# Binding a glycine-rich loop and its aromatic flanks on acylphosphatase

A site that sets a glycine-rich loop and a positive charge beside aromatic rings poses a mixed chemical problem. A binder has to satisfy backbone groups that would otherwise bond to water, while covering the nonpolar surface next to them. The target here was such a site on acylphosphatase from Limosilactobacillus, and the binder was an 89-residue minibinder. All structures and binding changes described below are computational predictions, not experimental observations.

Target sequence: MGLQCLKIIVHGQVQGVGFRYGTLQIANRLTITGTVQNLSDGTVKIIAEGNHSSLEKFIHLIKTEPTPFARVADLQIEELPPYHYQLFMIK

Starting design: SQYNYTRGANLPMVVFSPEDKEDLKEADELYKKQEKNPSKEEQIENYEKIREIYKKYIEKYKDDPEKEAVVKFLEKVLYDVEELLEKLQ

The two are predicted to dock like this:
């Protein structure tokens, strides 16, 4: 099947800058499902599910500042078991 | 948006008034303060100021077709800021 699921913790200036909206736009363009959520420590948690090629493109676009005011400083990535998310949602 | 914006980067081809440029500079300075993980009270104060800056821009240009893309983007930023404020309070 080739379905992969990633947990991505995003550090930087990523809250209050439309980052979750920018992430949603990228995910939909790449047919990535999952979630994006602000965490109380100032980071953003992304759960991204899709094929390997799409996830590589997704990670690249997230790192290169997906909105005008966002600045991504670092990503921490962990592989998860596939869940089969139906869509990409902002939480 | 026609361009990827970065902190401190110029906005795309649209010329902003001198007041808009000063407001955007203030917002950038407030975001820099947030990156330093200030106290909860200071976080609230900074986000409240950011909210007012963006509300001002949105109200000023809500009917200007040349600014439609920026206004719509700032509405998404405002939504994000409102949610953060709700969780902090």
């Amino acid at each position: 099947m080739g379905l992969q699921c990633l947990k991505i913790i995003v550090h930087g200036q990523v809250q209050g800058v439309g980052f979750r909206y920018g992430t949603l736009q990228i995910a939909n363009r790449l047919t990535i499902t999952g979630t994006v959520q602000n965490l109380s420590d100032g980071t953003v948690k992304i759960i991204a599910e899709g094929n390997h090629s799409s996830l590589e493109k997704f990670i690249h676009l997230i790192k290169t500042e997906p909105t005008p005011f966002a600045r991504v400083a670092d990503l921490q990535i962990e592989e998860l078991p596939p869940y089969h998310y139906q869509l990409f949602m902002i939480k | 948006s026609q361009y990827n914006y970065t902190r401190g980067a110029n906005l795309p081809m649209v010329v902003f008034s001198p007041e808009d440029k000063e407001d955007l500079k203030e917002a950038d300075e407030l975001y820099k303060k947030q990156e330093k993980n200030p106290s909860k009270e200071e976080q609230i104060e900074n986000y409240e100021k950011i909210r007012e800056i963006y509300k001002k821009y949105i109200e000023k240009y809500k009917d200007d077709p040349e600014k439609e893309a920026v206004v719509k983007f700032l509405e998404k930023v405002l939504y994000d800021v409102e949610e953060l404020l709700e969780k902090l309070q």

In the starting design, binder helix 3 ran across the site. Its Phe73 lay against target Thr67, Pro68 and Phe69, its Lys76 against target Tyr21, and its Val77 against target Val17. Binder Asp80 hydrogen-bonded to the backbone of the target's Gly16–Gly18 loop and joined binder Glu83 in pairing with target Arg20. From helix 1, binder Tyr31 reached the same loop.

## Helix 3 and the loop beside target Pro68

The V77N mutation in helix 3 ranked lower than the starting design. Valine had made a nonpolar contact with target Val17, and the asparagine variant could not be placed reliably on the target. A polar amide is probably a poor partner for that hydrocarbon surface, since it would shed water with little in return.

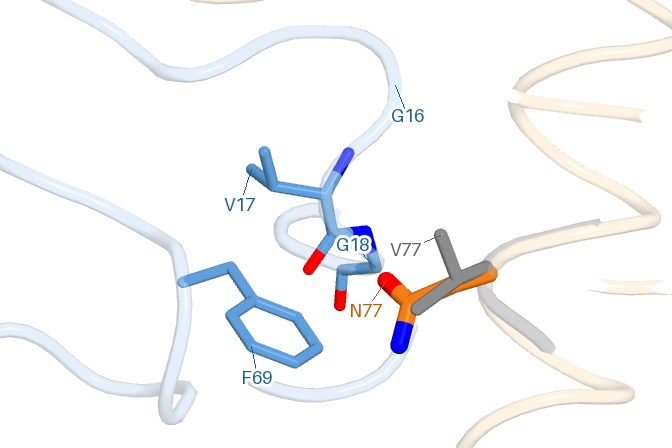
V77N laid onto the earlier design's pose, with the old side chain in gray, the new one in orange, and target Gly16, Val17, Gly18 and Phe69 in blue. Each close-up shows one of several predicted models, with close polar atoms joined by dashes; the discussion ignores those that don't recur across predictions.

With Y5L, in the binder's N-terminal loop, predicted binding was essentially unchanged. Tyrosine and leucine both only grazed target Pro68, which suggests that the ring and its hydroxyl contributed little in this pose. Tyrosine was retained.

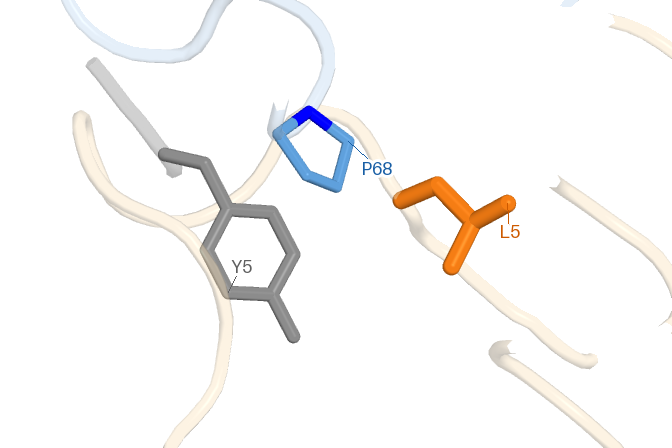
Y5L near target Pro68, with the old binder laid onto the new pose.

E83H, in helix 3, was predicted to destabilize the complex and was set aside. Glutamate had formed a salt bridge with target Arg20, and no dependable pose emerged with histidine. Histidine is mostly uncharged at neutral pH, so the loss of charge pairing is the likely cause.

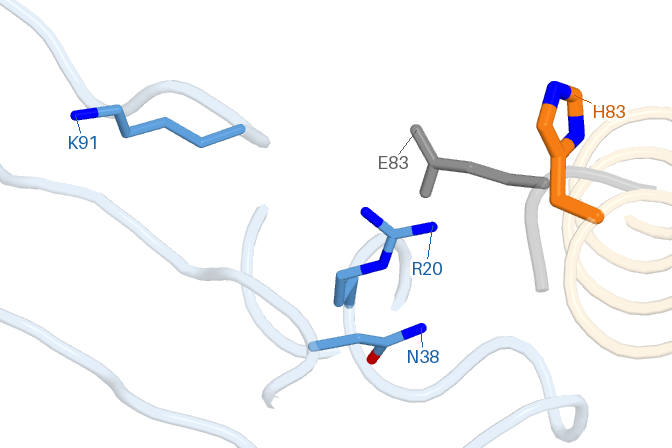
E83H with target Arg20, Asn38 and Lys91.

The V77Y variant ranked lower than the starting design, and valine stayed. Tyrosine put a large ring where a compact side chain had met target Val17, and the resulting binding mode was uncertain. Taken with V77N, this suggests that the position needs a side chain that is both small and nonpolar.

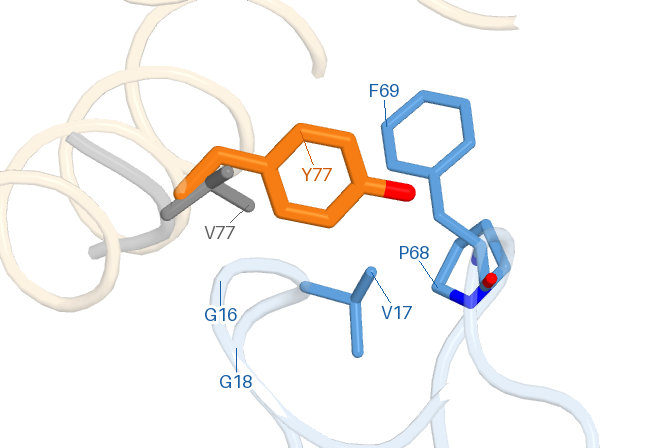
V77Y laid onto the earlier design's pose, beside target Gly16, Val17, Gly18, Pro68 and Phe69.

K76H, also in helix 3, greatly improved predicted binding and gave the best design so far. Histidine rested on target Tyr21 as lysine had, but the binder shifted. Binder Phe16 gained contact with target Pro68 and Phe69, and binder Tyr31 also reached Phe69. Meanwhile, binder Leu74 left that ring, and binder Asp80 lost its hydrogen bonds to the backbone of target Gly16 and Val17. A flat imidazole may suit the tyrosine better than a flexible, charged chain does, although the benefit could also lie in the wider repacking.

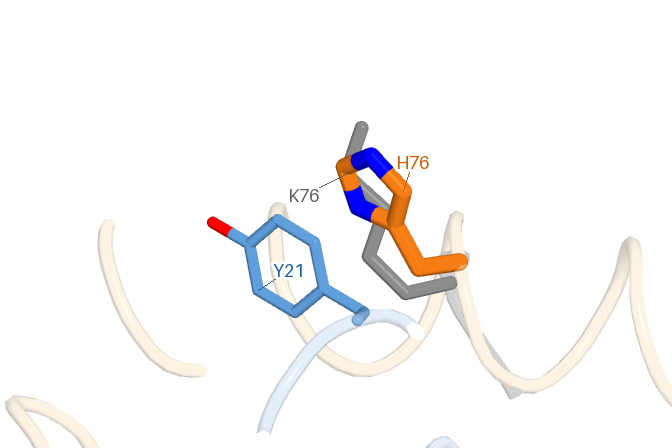
K76H beside target Tyr21.

Adding V14P in the binder loop was predicted to be beneficial, and it was carried forward. Like valine, proline made only marginal contact with target Pro68. The gains appeared elsewhere in the loop: binder Tyr5 hydrogen-bonded to target Arg20, the backbone of binder Ala9 bonded to target Gln25, and binder Met13 met target Tyr21. Proline restricts backbone motion and may have held the loop in a shape suited to these contacts.

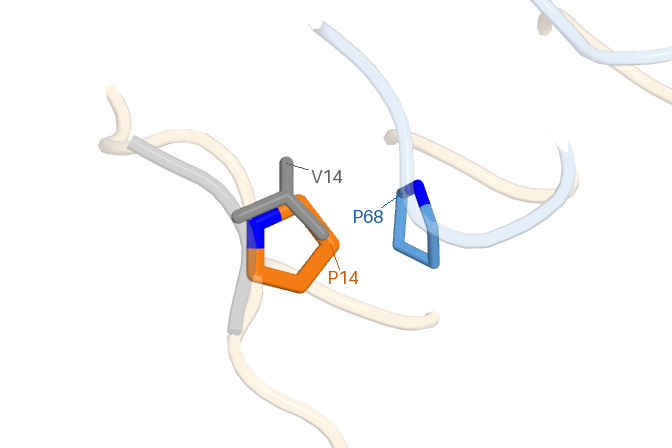
V14P next to target Pro68.

D80H, in helix 3, ranked far lower than the best design so far and was dropped. Aspartate had touched target Gly16, hydrogen-bonded to the backbone of target Gly18 and formed a salt bridge with target Arg20. The histidine variant had no trustworthy pose. A small carboxylate can serve a backbone amide and an arginine at once, which a bulkier, largely neutral ring presumably could not.

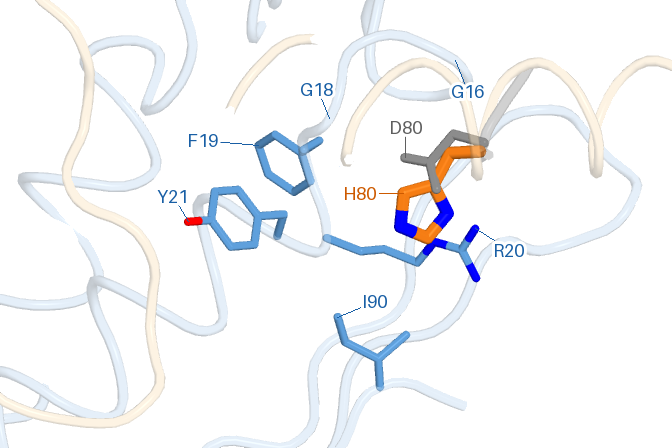
D80H laid onto the earlier design's pose, among target residues including Gly16, Gly18 and Arg20.

## Around target Phe69 and Tyr21

The helix 2 mutation Y54L was predicted to stabilize the complex, and it joined K76H and V14P. Tyrosine had lain against target Phe69, whereas leucine scarcely reached it. However, binder Leu74 regained its contact with that ring, and binder Glu35 came against target Arg71. The smaller side chain may have allowed the other helices to settle more closely onto the target.

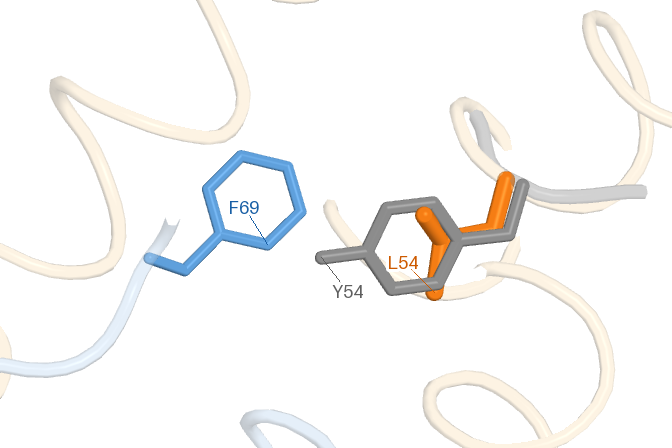
Y54L near target Phe69.

In helix 1, D28M was predicted to be neutral and was not adopted. Both side chains contacted target Phe69, while binder Val77 gained a contact with that ring and binder Leu24 lost one. Methionine might seem the more natural neighbor for phenylalanine, but it appears to have redistributed the packing without adding to it.

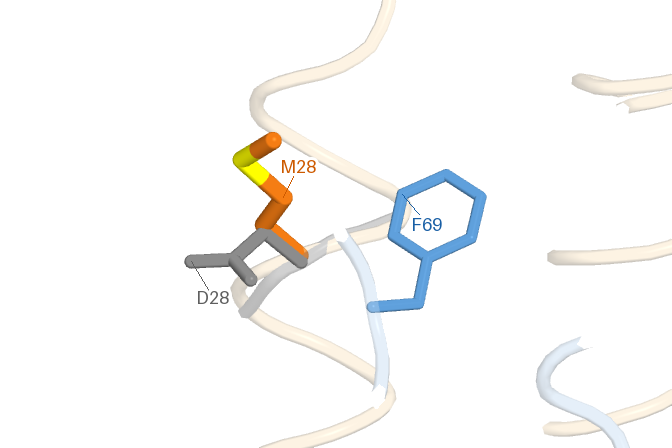
D28M beside target Phe69.

The variant with K72V in helix 3 ranked higher and became the best design so far. Lysine had made no persistent target contact, and valine only brushed target Tyr21. Binder Met13 moved from target Tyr21 and Thr67 to target Gln25 and Ile26. The valine's own contact hardly explains the gain, which may reflect that rearrangement or the removal of a positive charge.

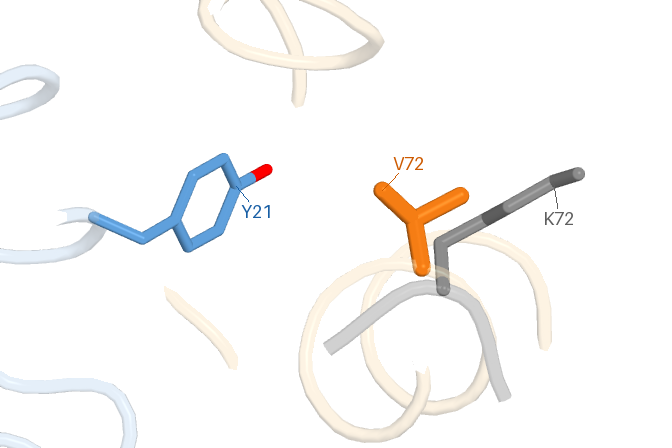
K72V with target Tyr21.

Predicted binding was reduced by A27Q in helix 1, so alanine remained. Glutamine kept alanine's contact with target Phe69, but binder Met13 left target Gln25 and Ile26 for target Tyr21, Thr67 and Pro68. The longer, polar side chain may have altered how the binder sat over the ring, with effects that spread to the loop.

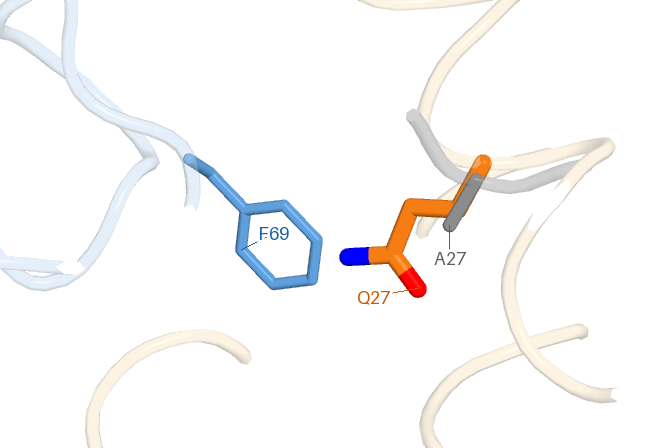
A27Q next to target Phe69.

## The binder loop and helix 1

M13R, in the loop, ranked about level with the best design so far and was not kept. Methionine had covered target Gly22, Gln25 and Ile26. Arginine preserved the Gln25 and Ile26 contacts and formed a salt bridge with target Glu65, but it also came close to the positive charge of target Arg29. Attraction and repulsion plausibly offset each other.

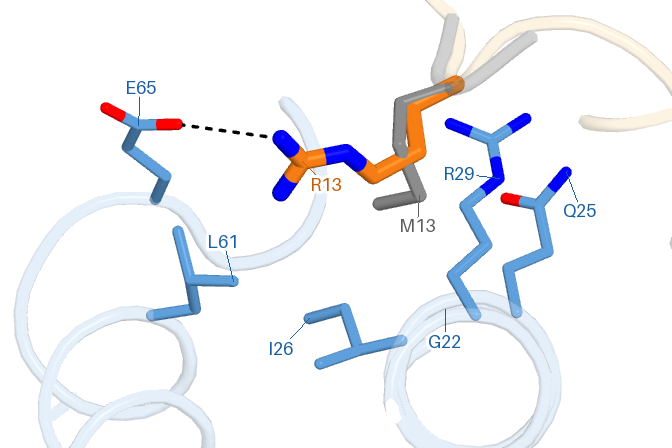
M13R among target Gly22, Gln25, Ile26, Arg29, Leu61 and Glu65.

A27R, in helix 1, was predicted to be deleterious and was discarded. Arginine still contacted target Phe69, but binder Tyr31 no longer did, and binder Met13 changed partners just as it had with A27Q. Because neutral glutamine and charged arginine both ranked below alanine, size or polarity is a more likely cause than charge alone.

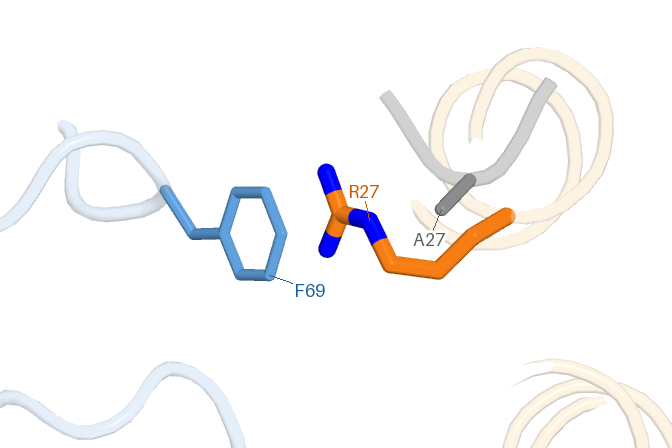
A27R beside target Phe69.

The loop mutation F16S was predicted to destabilize the complex, and phenylalanine was kept. Its ring had lain against target Pro68 and Phe69, whereas serine found no lasting partner. Binder Tyr5 also lost its hydrogen bond to target Arg20, and binder Met13 left target Ile26. New contacts from binder Asp28 to target Phe69, and from binder Val81 and Leu84 to target Gly16, apparently did not make up for these losses.

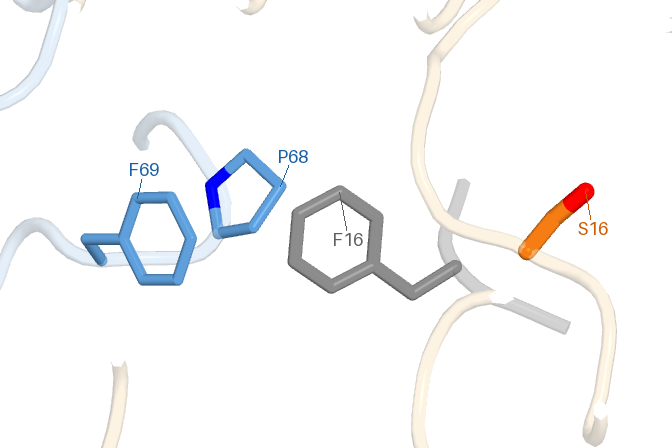
F16S with target Pro68 and Phe69.

Y31F, in helix 1, left predicted binding about the same and was not taken forward. Removing the hydroxyl cost the hydrogen bond to the backbone of target Gly16, but the ring stayed against target Gly16, Val17 and Phe69. The new residue's backbone bonded to target Gln13, binder Asp28 met target Phe69, and binder Tyr5 lost its bond to target Arg20. The ring seems to matter more than the hydroxyl, though these exchanges could have masked a cost.

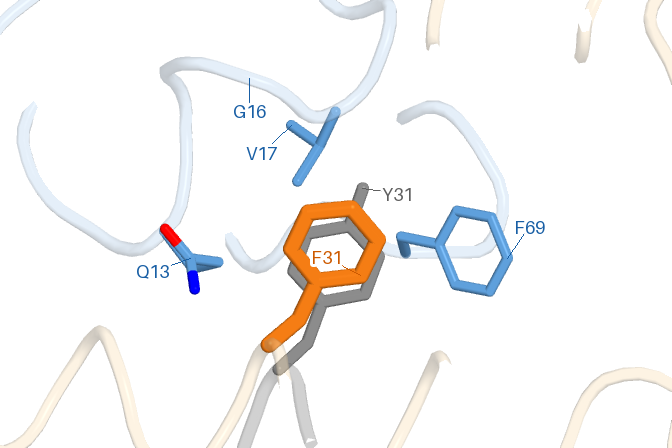
Y31F among target Gln13, Gly16, Val17 and Phe69.

T6Y, in the loop, was predicted to be neutral, so threonine stayed. Threonine had only skimmed target Leu24. Tyrosine lay against target Leu24 and Met89 and hydrogen-bonded to the backbone of target Ile90, while binder Tyr5 gained packing against target Arg20. The added contacts do not explain the unchanged ranking, though the cost of ordering a flexible terminus may have balanced them.

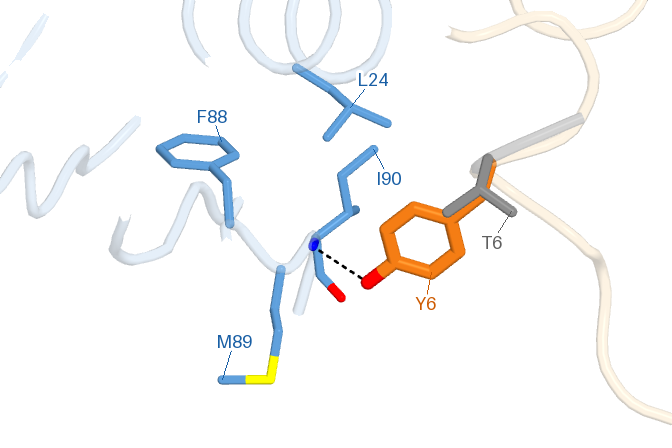
T6Y near target Leu24, Phe88, Met89 and Ile90.

## The whole interface

The best design overall carried K76H, V14P, Y54L and K72V. It ranked far higher than the starting design, and its interface was predicted with confidence.

Final design: SQYNYTRGANLPMPVFSPEDKEDLKEADELYKKQEKNPSKEEQIENYEKIREILKKYIEKYKDDPEKEAVVVFLEHVLYDVEELLEKLQ

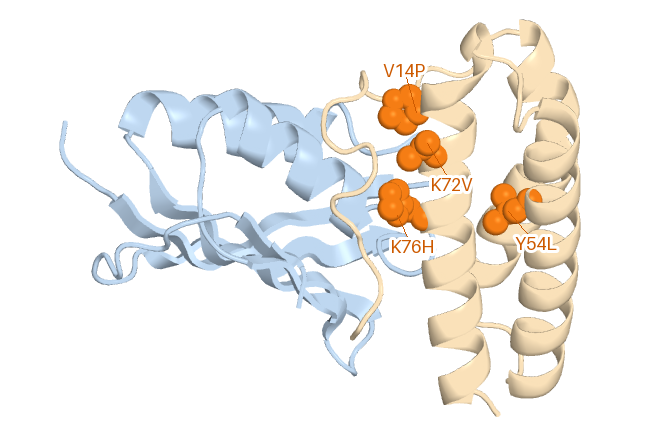
The final complex, with the target in pale blue, the binder in pale orange, and side chains that differ from the start as orange spheres.

The predictions favor a binder that meets the target's glycine-rich loop and Arg20 with acidic side chains. Binder Asp80 engaged both backbone and charge, and binder Glu83 added a salt bridge. Histidine was a poor substitute at either position, especially 80. Next to them, binder position 77 favored compact, nonpolar valine against target Val17 over an amide or a large ring.

On the aromatic flanks, the predictions favor histidine over lysine at binder position 76, facing target Tyr21, and nonpolar cover for target Pro68 and Phe69. Binder Phe16 supplied part of that cover, along with the ring at position 31, where tyrosine and phenylalanine ranked alike. Binder Leu24, Phe73 and Leu74 also contacted this patch, although they were never varied. Around this core, the preferred binder residues were proline at 14, leucine at 54 and valine at 72, all probably acting largely through the fit of other residues.

The changes to avoid, on these predictions, are removing either acid, trading binder Phe16 for a small polar residue, and placing long polar side chains at binder position 27, where alanine was preferred. Extra contacts at the rim, from binder positions 6 and 13, brought no predicted gain, so the acids and a close fit around the target's rings deserve priority.